Engineer: The target is a fimbrial protein from unclassified Picosynechococcus.

Target sequence: MRSHNFFNSKSAKLIIGGTIFVSAITAANFTMLSAYADPTDANDVASFSGTVDAQCAIKTSAGFDATAVDYTPDNVTVLENTGLSASDQIDFDCNSETVNISLTNITATSPTSTNTGADTLESSVSHTFTQSINGAGATAFSDGSGNNLTGEITDANGDISLVIASAWSTTADELVAGAYSASVTVDITAQ

Starting binder sequence: SSEEEFEDELMGLPPVEVHMRIFMLVQKEFKEQGIPDTPESRKRLNKEVNKRFRAFMKKRKELRQ

Predicted structure:
């Protein structure tokens, strides 16, 4: 608009309008803007921008145990033991409210019978993983299920605690003798 | 008591969930005591978890008989 030539305290005729000054009423509406008067004979906008990348990291010293966690039997009497259990925890720090956790490369290995046919001790054995995020209720997962988990971070520090448990069980009278192992890869991506 | 309430919650759970819940409880206790996460404290953590788990599972088996 034009710079004004105004007597204004008398205001300014300034209008708004396009034509100059406008009245009294002029005056009331123009109070908007004593804005045109002394500190605003001209104005401009300074704008600033930038982005912060979304990221997650394993918290210092808060990854999974570097060595395999030993299974504990459900029953110390070997010939009555129908299960094995173990748990581990990993803590992440994220700067995003929305996170994807992918559980991949799932392996579970139990003893293999060298006898063929209907060996029910080996054929009755099963494995499951269970997970809990930030102390939430446990959710089972296995190969092909529960592999993509989306969590919202409610901790003021952006922390995520993931507990994973591995278990073996049998419907037979006891677990077959031998070695049991399992593994899963945890990938986390801030979104 | 809160110990009794915690054990009541475990009574109907599969063994893997019992183990997981005890693990989370002991981990929380270590953090509250200021115990840092090191290879040595992880061994202590796992030993305590397994001790409590075995004791509870024995108790639960006896109660069901």
């Amino acid at each position: 608009m034009r710079s004004h030539n105004f007597f204004n305290s008398k205001s300014a005729k300034l209008i708004i309008g396009g034509t100059i000054f406008v009245s009294a009423i002029t005056a009331a509406n123009f109070t908007m803007l004593s804005a045109y008067a002394d500190p605003t004979d001209a104005n401009d906008v300074a704008s600033f921008s930038g982005t912060v990348d979304a990221q997650c990291a394993i918290k210092t010293s808060a990854g999974f145990d570097a060595t395999a966690v030993d299974y504990t039997p459900d029953n110390v009497t070997v010939l009555e033991n129908t299960g094995l259990s173990a748990s581990d925890q990993i803590d992440f720090d994220c700067n995003s409210e929305t996170v994807n956790i992918s559980l991949t490369n799932i392996t579970a290995t139990s003893p293999t019978s060298t006898n063929t046919g209907a060996d029910t001790l080996e054929s009755s054995v099963s494995h499951t993983f269970t997970q809990s995020i930030n102390g939430a209720g446990a959710t089972a997962f296995s190969d092909g299920s529960g592999n993509n988990l989306t969590g919202e971070i409610t901790d003021a520090n952006g922390d995520i605690s993931l507990v994973i448990a591995s278990a073996w069980s049998t419907t037979a009278d006891e677990l077959v003798a031998g070695a049991y192992s399992a593994s899963v890869t945890v990938d986390i991506t801030a979104q | 008591s809160s110990e009794e309430e915690f054990e009541d919650e475990l009574m109907g759970l599969p063994p893997v969930e019992v183990h997981m819940r005890i693990f989370m409880l002991v981990q929380k206790e270590f953090k509250e005591q200021g115990i840092p996460d090191t290879p040595e404290s992880r061994k202590r953590l796992n030993k305590e978890v397994n001790k409590r788990f075995r004791a509870f599972m024995k108790k639960r088996k006896e109660l069901r008989q």

Analyst: All structures and binding outcomes here are computed predictions rather than measurements.

Engineer: What does the binder mutation F53→I do in the first trial?

Analyst: It is computed to be strongly unfavorable. F53, on the binder's helix 3, rests against target loop residues T72 and D74, and with isoleucine no reliable pose emerges. The shorter, branched side chain probably cannot cover that loop as a flat ring does.

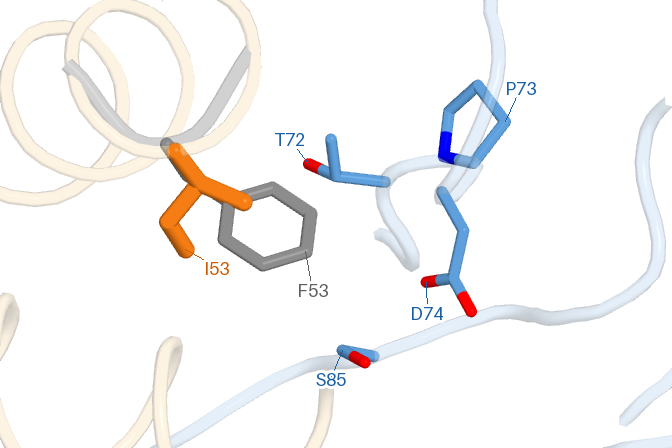
F53→I overlaid on the earlier pose near T72, D74 and S85, with the old side chain gray, the new one orange and target residues blue. In every panel, a dashed line is a polar contact in that particular model; a bond that most other predictions lack is treated as absent in the text.

Engineer: And R42→M/F53→Y/R54→Y, all on helix 3?

Analyst: That is also computed to be very unfavorable, with no dependable placement of the binder. R42 had a salt bridge to target D88 and a hydrogen bond to the G63 backbone, neither of which methionine can replace. F53 and R54 both lay against target T72, so any of the three mutations could contribute.

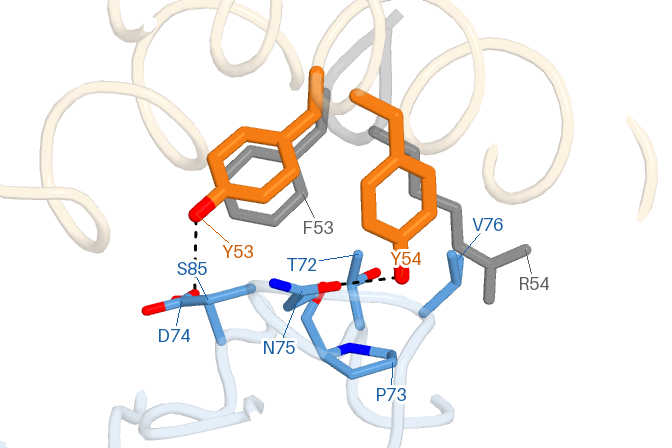
F53→Y/R54→Y beside target T72, D74 and V76.

Engineer: How does V16→A/F23→Y/M24→L on helix 2 fare?

Analyst: The combination is computed to be favorable and becomes the baseline. Y23 keeps its ring against target S87, Q89 and V163, giving up D88 but gaining a hydrogen bond to Q89. L24 extends from target V163 to S132 and G135, while A16 keeps A167 and leaves A165. Binder R42 trades its D88 salt bridge for a bond to the target's A62 backbone. The new tyrosine bond and wider leucine packing may help, but neither is isolated.

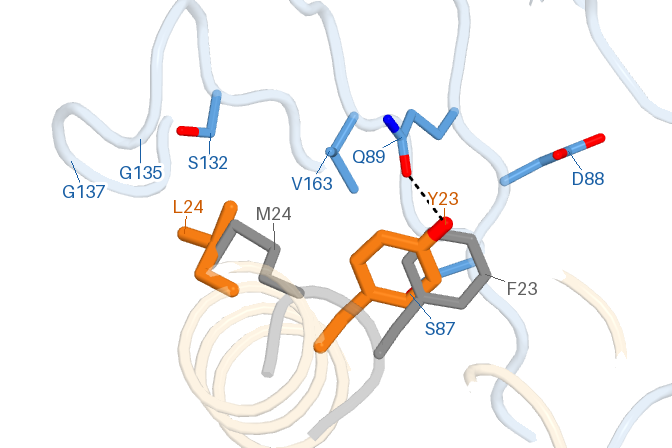
F23→Y/M24→L with target S87, Q89, S132, G135 and V163.

Engineer: What about D37→K, in a binder loop?

Analyst: This one is computed to be unfavorable. Lysine turns a like-charge approach to target D91 into a salt bridge, and R42 regains target D88. However, the bonds from Y23 to target Q89 and from R42 to target A62 disappear, as does P39's contact with target S61. Those losses may outweigh the better charge pairing.

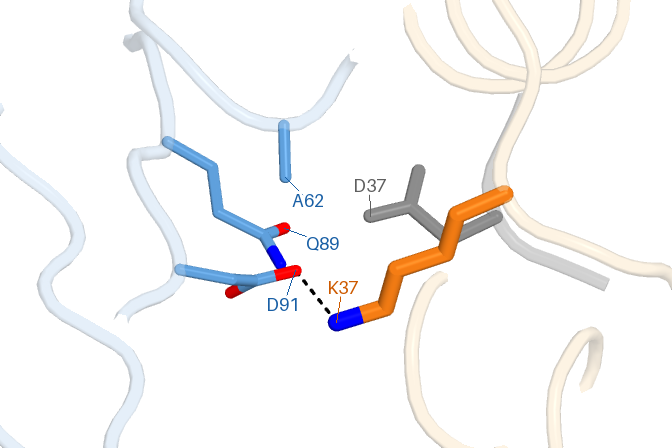
D37→K near target A62, Q89 and D91.

Engineer: Next is M20→V/Q27→E.

Analyst: The pair is computed to be highly unfavorable, and the pose becomes uncertain. M20 lay across the target's strands at T130 to S132 and V163 to A165, a patch valine may be too short to span. Q27 hydrogen-bonded to target Q89 and S161, and glutamate cannot donate such bonds. Either mutation could be responsible.

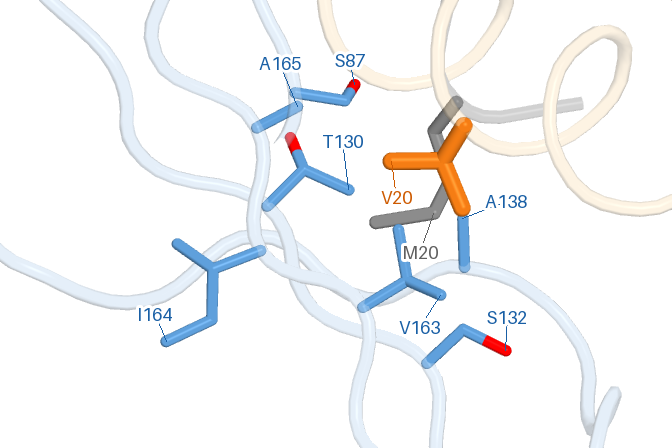
M20→V facing target T130, S132, V163 and A165.

Engineer: What happens with P15→D, near the start of helix 2?

Analyst: It is computed to be favorable, so the baseline takes it. Proline only grazed target S85, and aspartate sits near the like-charged target D74, so the contacts don't explain the gain. Aspartate often stabilizes the beginning of a helix, which is one possible reason.

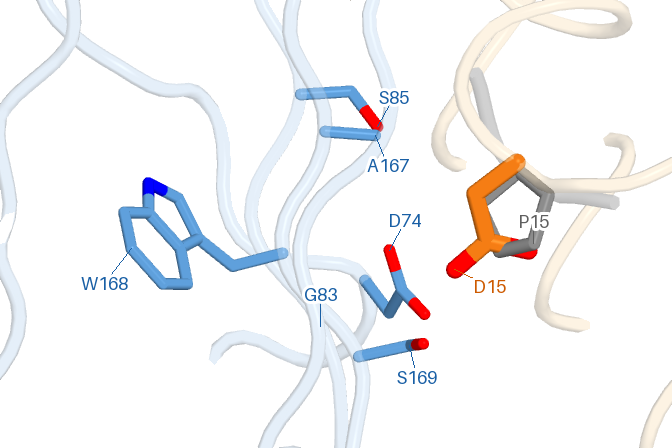
P15→D near target D74, S85 and S169.

Engineer: And R54→A?

Analyst: The mutation is computed to be unfavorable. Arginine leaned on target T72, whereas alanine makes no lasting contact. Reaching that loop from here seems to take a longer side chain.

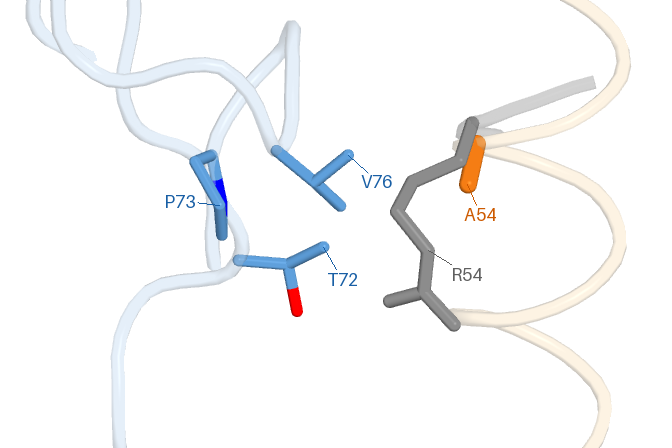
R54→A beside target T72, P73 and V76.

Engineer: How does R42→G come out?

Analyst: It is computed to be severely unfavorable, leaving no trustworthy pose. In this baseline, R42 hydrogen-bonds to the target backbone at A62, G63 and Q89, and forms a salt bridge with D91. Glycine removes that apparent anchor and may also loosen helix 3.

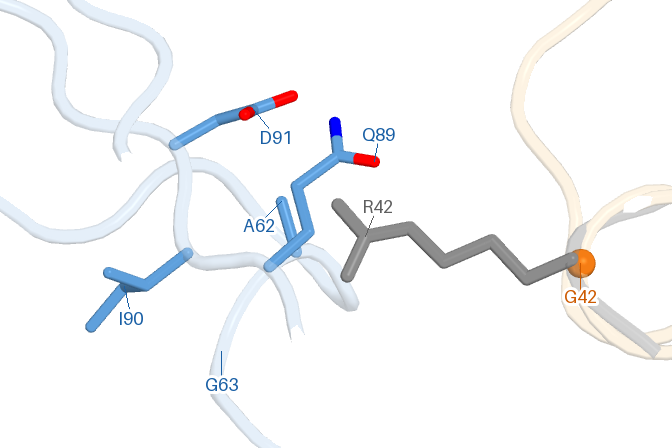
R42→G overlaid on the earlier pose, with target A62, G63, Q89 and D91.

Engineer: What does M20→L/N46→K do?

Analyst: Together they are computed to be favorable, and both carry forward. L20 keeps methionine's current contacts on the target's strands and also reaches T130 and A138. On helix 3, N46 hardly met target S87, while K46 forms salt bridges with target D65 and D88. Fuller nonpolar packing and a positive charge beside acidic residues are both plausible contributors.

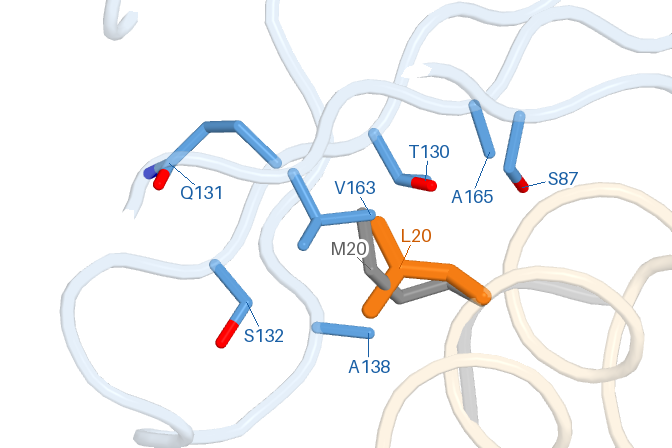
M20→L among target T130, S132, A138, V163 and A165.

Engineer: And H19→Q, on helix 2?

Analyst: That is computed to be strongly unfavorable, with the binder no longer reliably placed. H19 lies along target strand residues S85, A86 and S87 and hydrogen-bonds to S87. Glutamine can form hydrogen bonds too, so the ring's shape and rigidity probably matter.

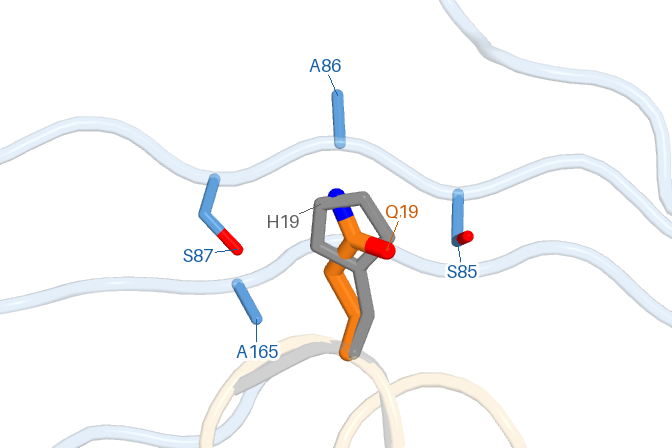
H19→Q against target S85, A86 and S87.

Engineer: What about A16→L/E17→D?

Analyst: This trial is computed to be unfavorable. L16 touches target T128 and A167 as alanine did, but the backbone hydrogen bond to T130 is gone. The shorter D17 only skims target T130 and A138, where E17 sat against A138. Binder F53 picks up target T72, yet the apparently poorer seating of helix 2 may count for more.

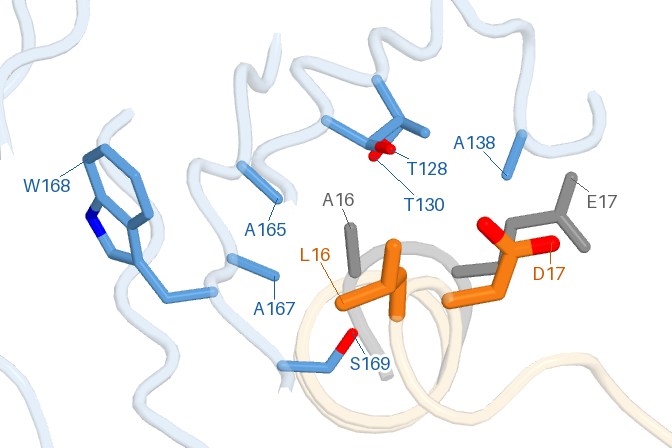
A16→L/E17→D near target T128, T130, A138 and A167.

Engineer: How does L20→I/N50→H/M57→D fare?

Analyst: It is computed to be very unfavorable and yields no convincing pose. Isoleucine, like the earlier valine, branches close to the backbone and may fit L20's patch poorly. On helix 3, histidine replaces N50, which hydrogen-bonded to target T72, and D57 puts a negative charge where methionine touched target D74. The effects cannot be separated.

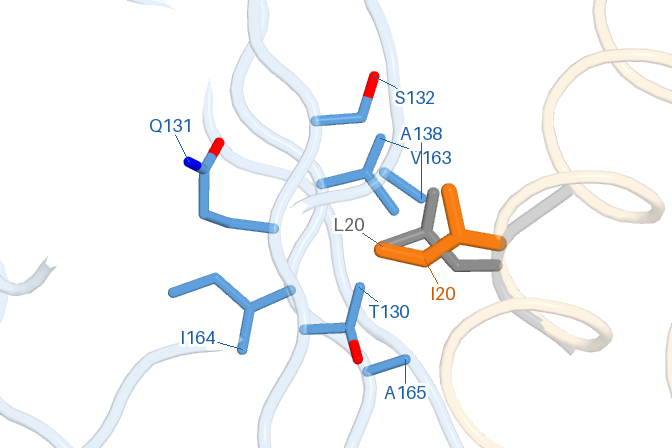
L20→I facing target T130, S132, V163 and A165.

Engineer: And P39→K, early in helix 3?

Analyst: That is computed to be about neutral, and the baseline keeps proline. Both side chains touch target S61, and lysine finds no acidic partner, suggesting a tolerant position.

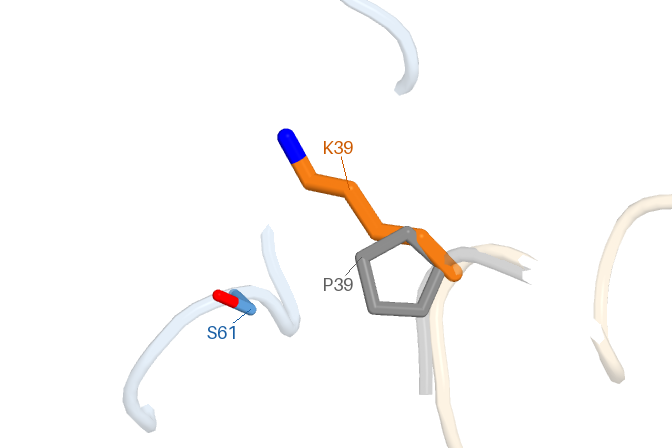
P39→K beside target S61.

Engineer: What comes of N50→S/M57→V?

Analyst: The pair is computed to be unfavorable. S50 still touches and hydrogen-bonds to target T72, and V57 still meets target D74, so the contacts offer no explanation. The smaller side chains may simply fill the space less well.

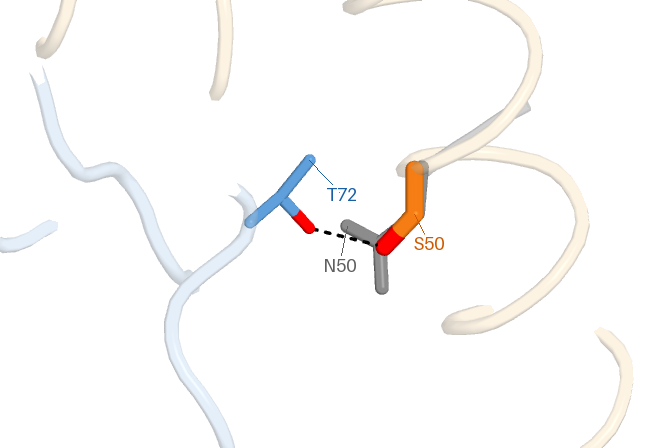
N50→S beside target T72.

Engineer: How about R42→F?

Analyst: Phenylalanine there is computed to be heavily unfavorable, and no credible pose remains. It has bulk, but cannot reproduce arginine's bonds to the target backbone or its salt bridge with D91. Alongside the glycine trial, this suggests the site needs charge and hydrogen-bond donors.

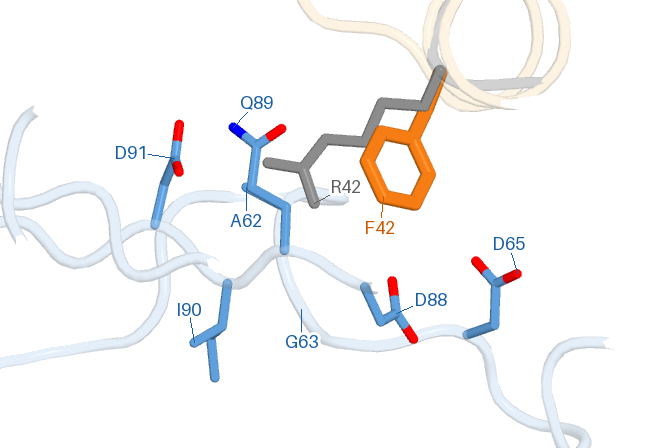
R42→F overlaid on the earlier pose, with target A62, G63, Q89 and D91.

Engineer: What does E9→S/P14→N/K61→R do?

Analyst: The set is computed to be favorable and joins the baseline. Position 9, on helix 1, stays clear of the target, and N14, in a binder loop, just brushes target T128 and T130. Binder R61 gives up lysine's salt bridge with target E80, instead bonding to the D74 backbone and resting on N75. The hydrogen bond to target T72 passes from N50 to R54, F53 gains T72, and A16 leaves target A167. Helix 3 may sit better on the loop, though no single mutation can be credited.

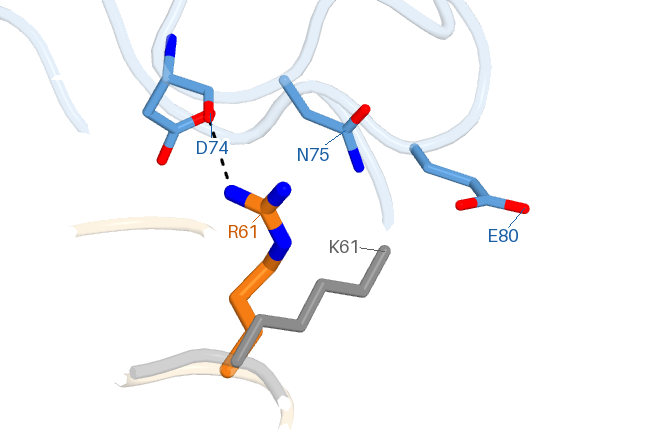
Binder K61→R with target D74, N75 and E80.

Engineer: And D15→F/F53→R/R54→H?

Analyst: That is computed to be strongly unfavorable, despite many new contacts. F15 meets target D74, T82, G83 and S169. R53 replaces the ring's packing with hydrogen bonds to target T72, P73 and S85 and a salt bridge to D74, while H54 leaves T72 for V76. Elsewhere, Y23 loses target S87, L24 loses V163, and K46 loses D65. The new contacts may come at the expense of the central fit.

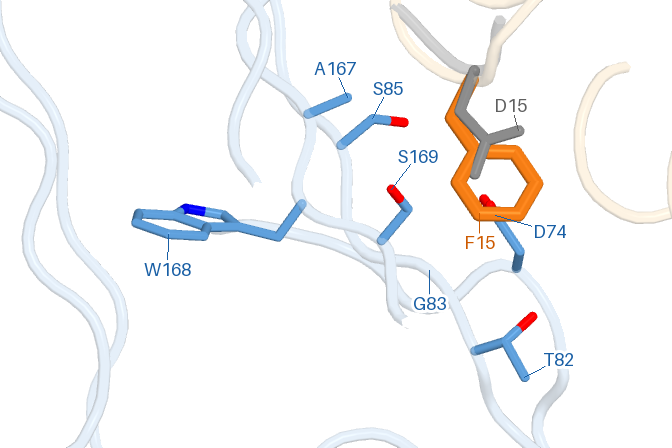
D15→F near target D74, T82, G83 and S169.

Engineer: Which design is best overall?

Analyst: The baseline reached with E9→S/P14→N/K61→R. It is computed to be far more favorable than the start, and its interface is predicted with confidence.

Final binder sequence: SSEEEFEDSLMGLNDAEVHLRIYLLVQKEFKEQGIPDTPESRKRLKKEVNKRFRAFMKKRRELRQ

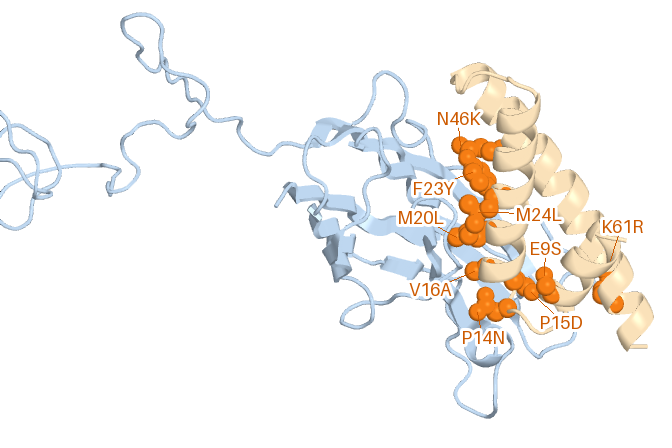
The final complex, with the target pale blue, the binder pale orange and side chains that differ from the start as orange spheres.

Engineer: So what does this target want from a binder?

Analyst: On helix 2, against the target's strands, the predictions favor histidine at 19 for target S85 to S87 and leucine at 20 for the patch around S132 and V163. Tyrosine at 23 and glutamine at 27 bond to target Q89, with leucine at 24 alongside. Aspartate suits 15, and alanine at 16 with glutamate at 17 beats the alternative pair tried.

On helix 3, they favor arginine at 42 for the target's backbone and D91, and lysine at 46 for its D65 and D88. The target loop from T72 to N75 is best met by phenylalanine at 53 and the long side chains of R54, M57 and R61, with N50 beside them. Support for positions 16, 17, 20, 23, 24, 27, 46, 50, 57 and 61 comes only from combined mutations.

The predictions argue against replacing H19, R42 or F53, shortening R54 and, less certainly, placing valine or isoleucine at 20. They also discourage adding a salt bridge or extra packing when it displaces existing contacts.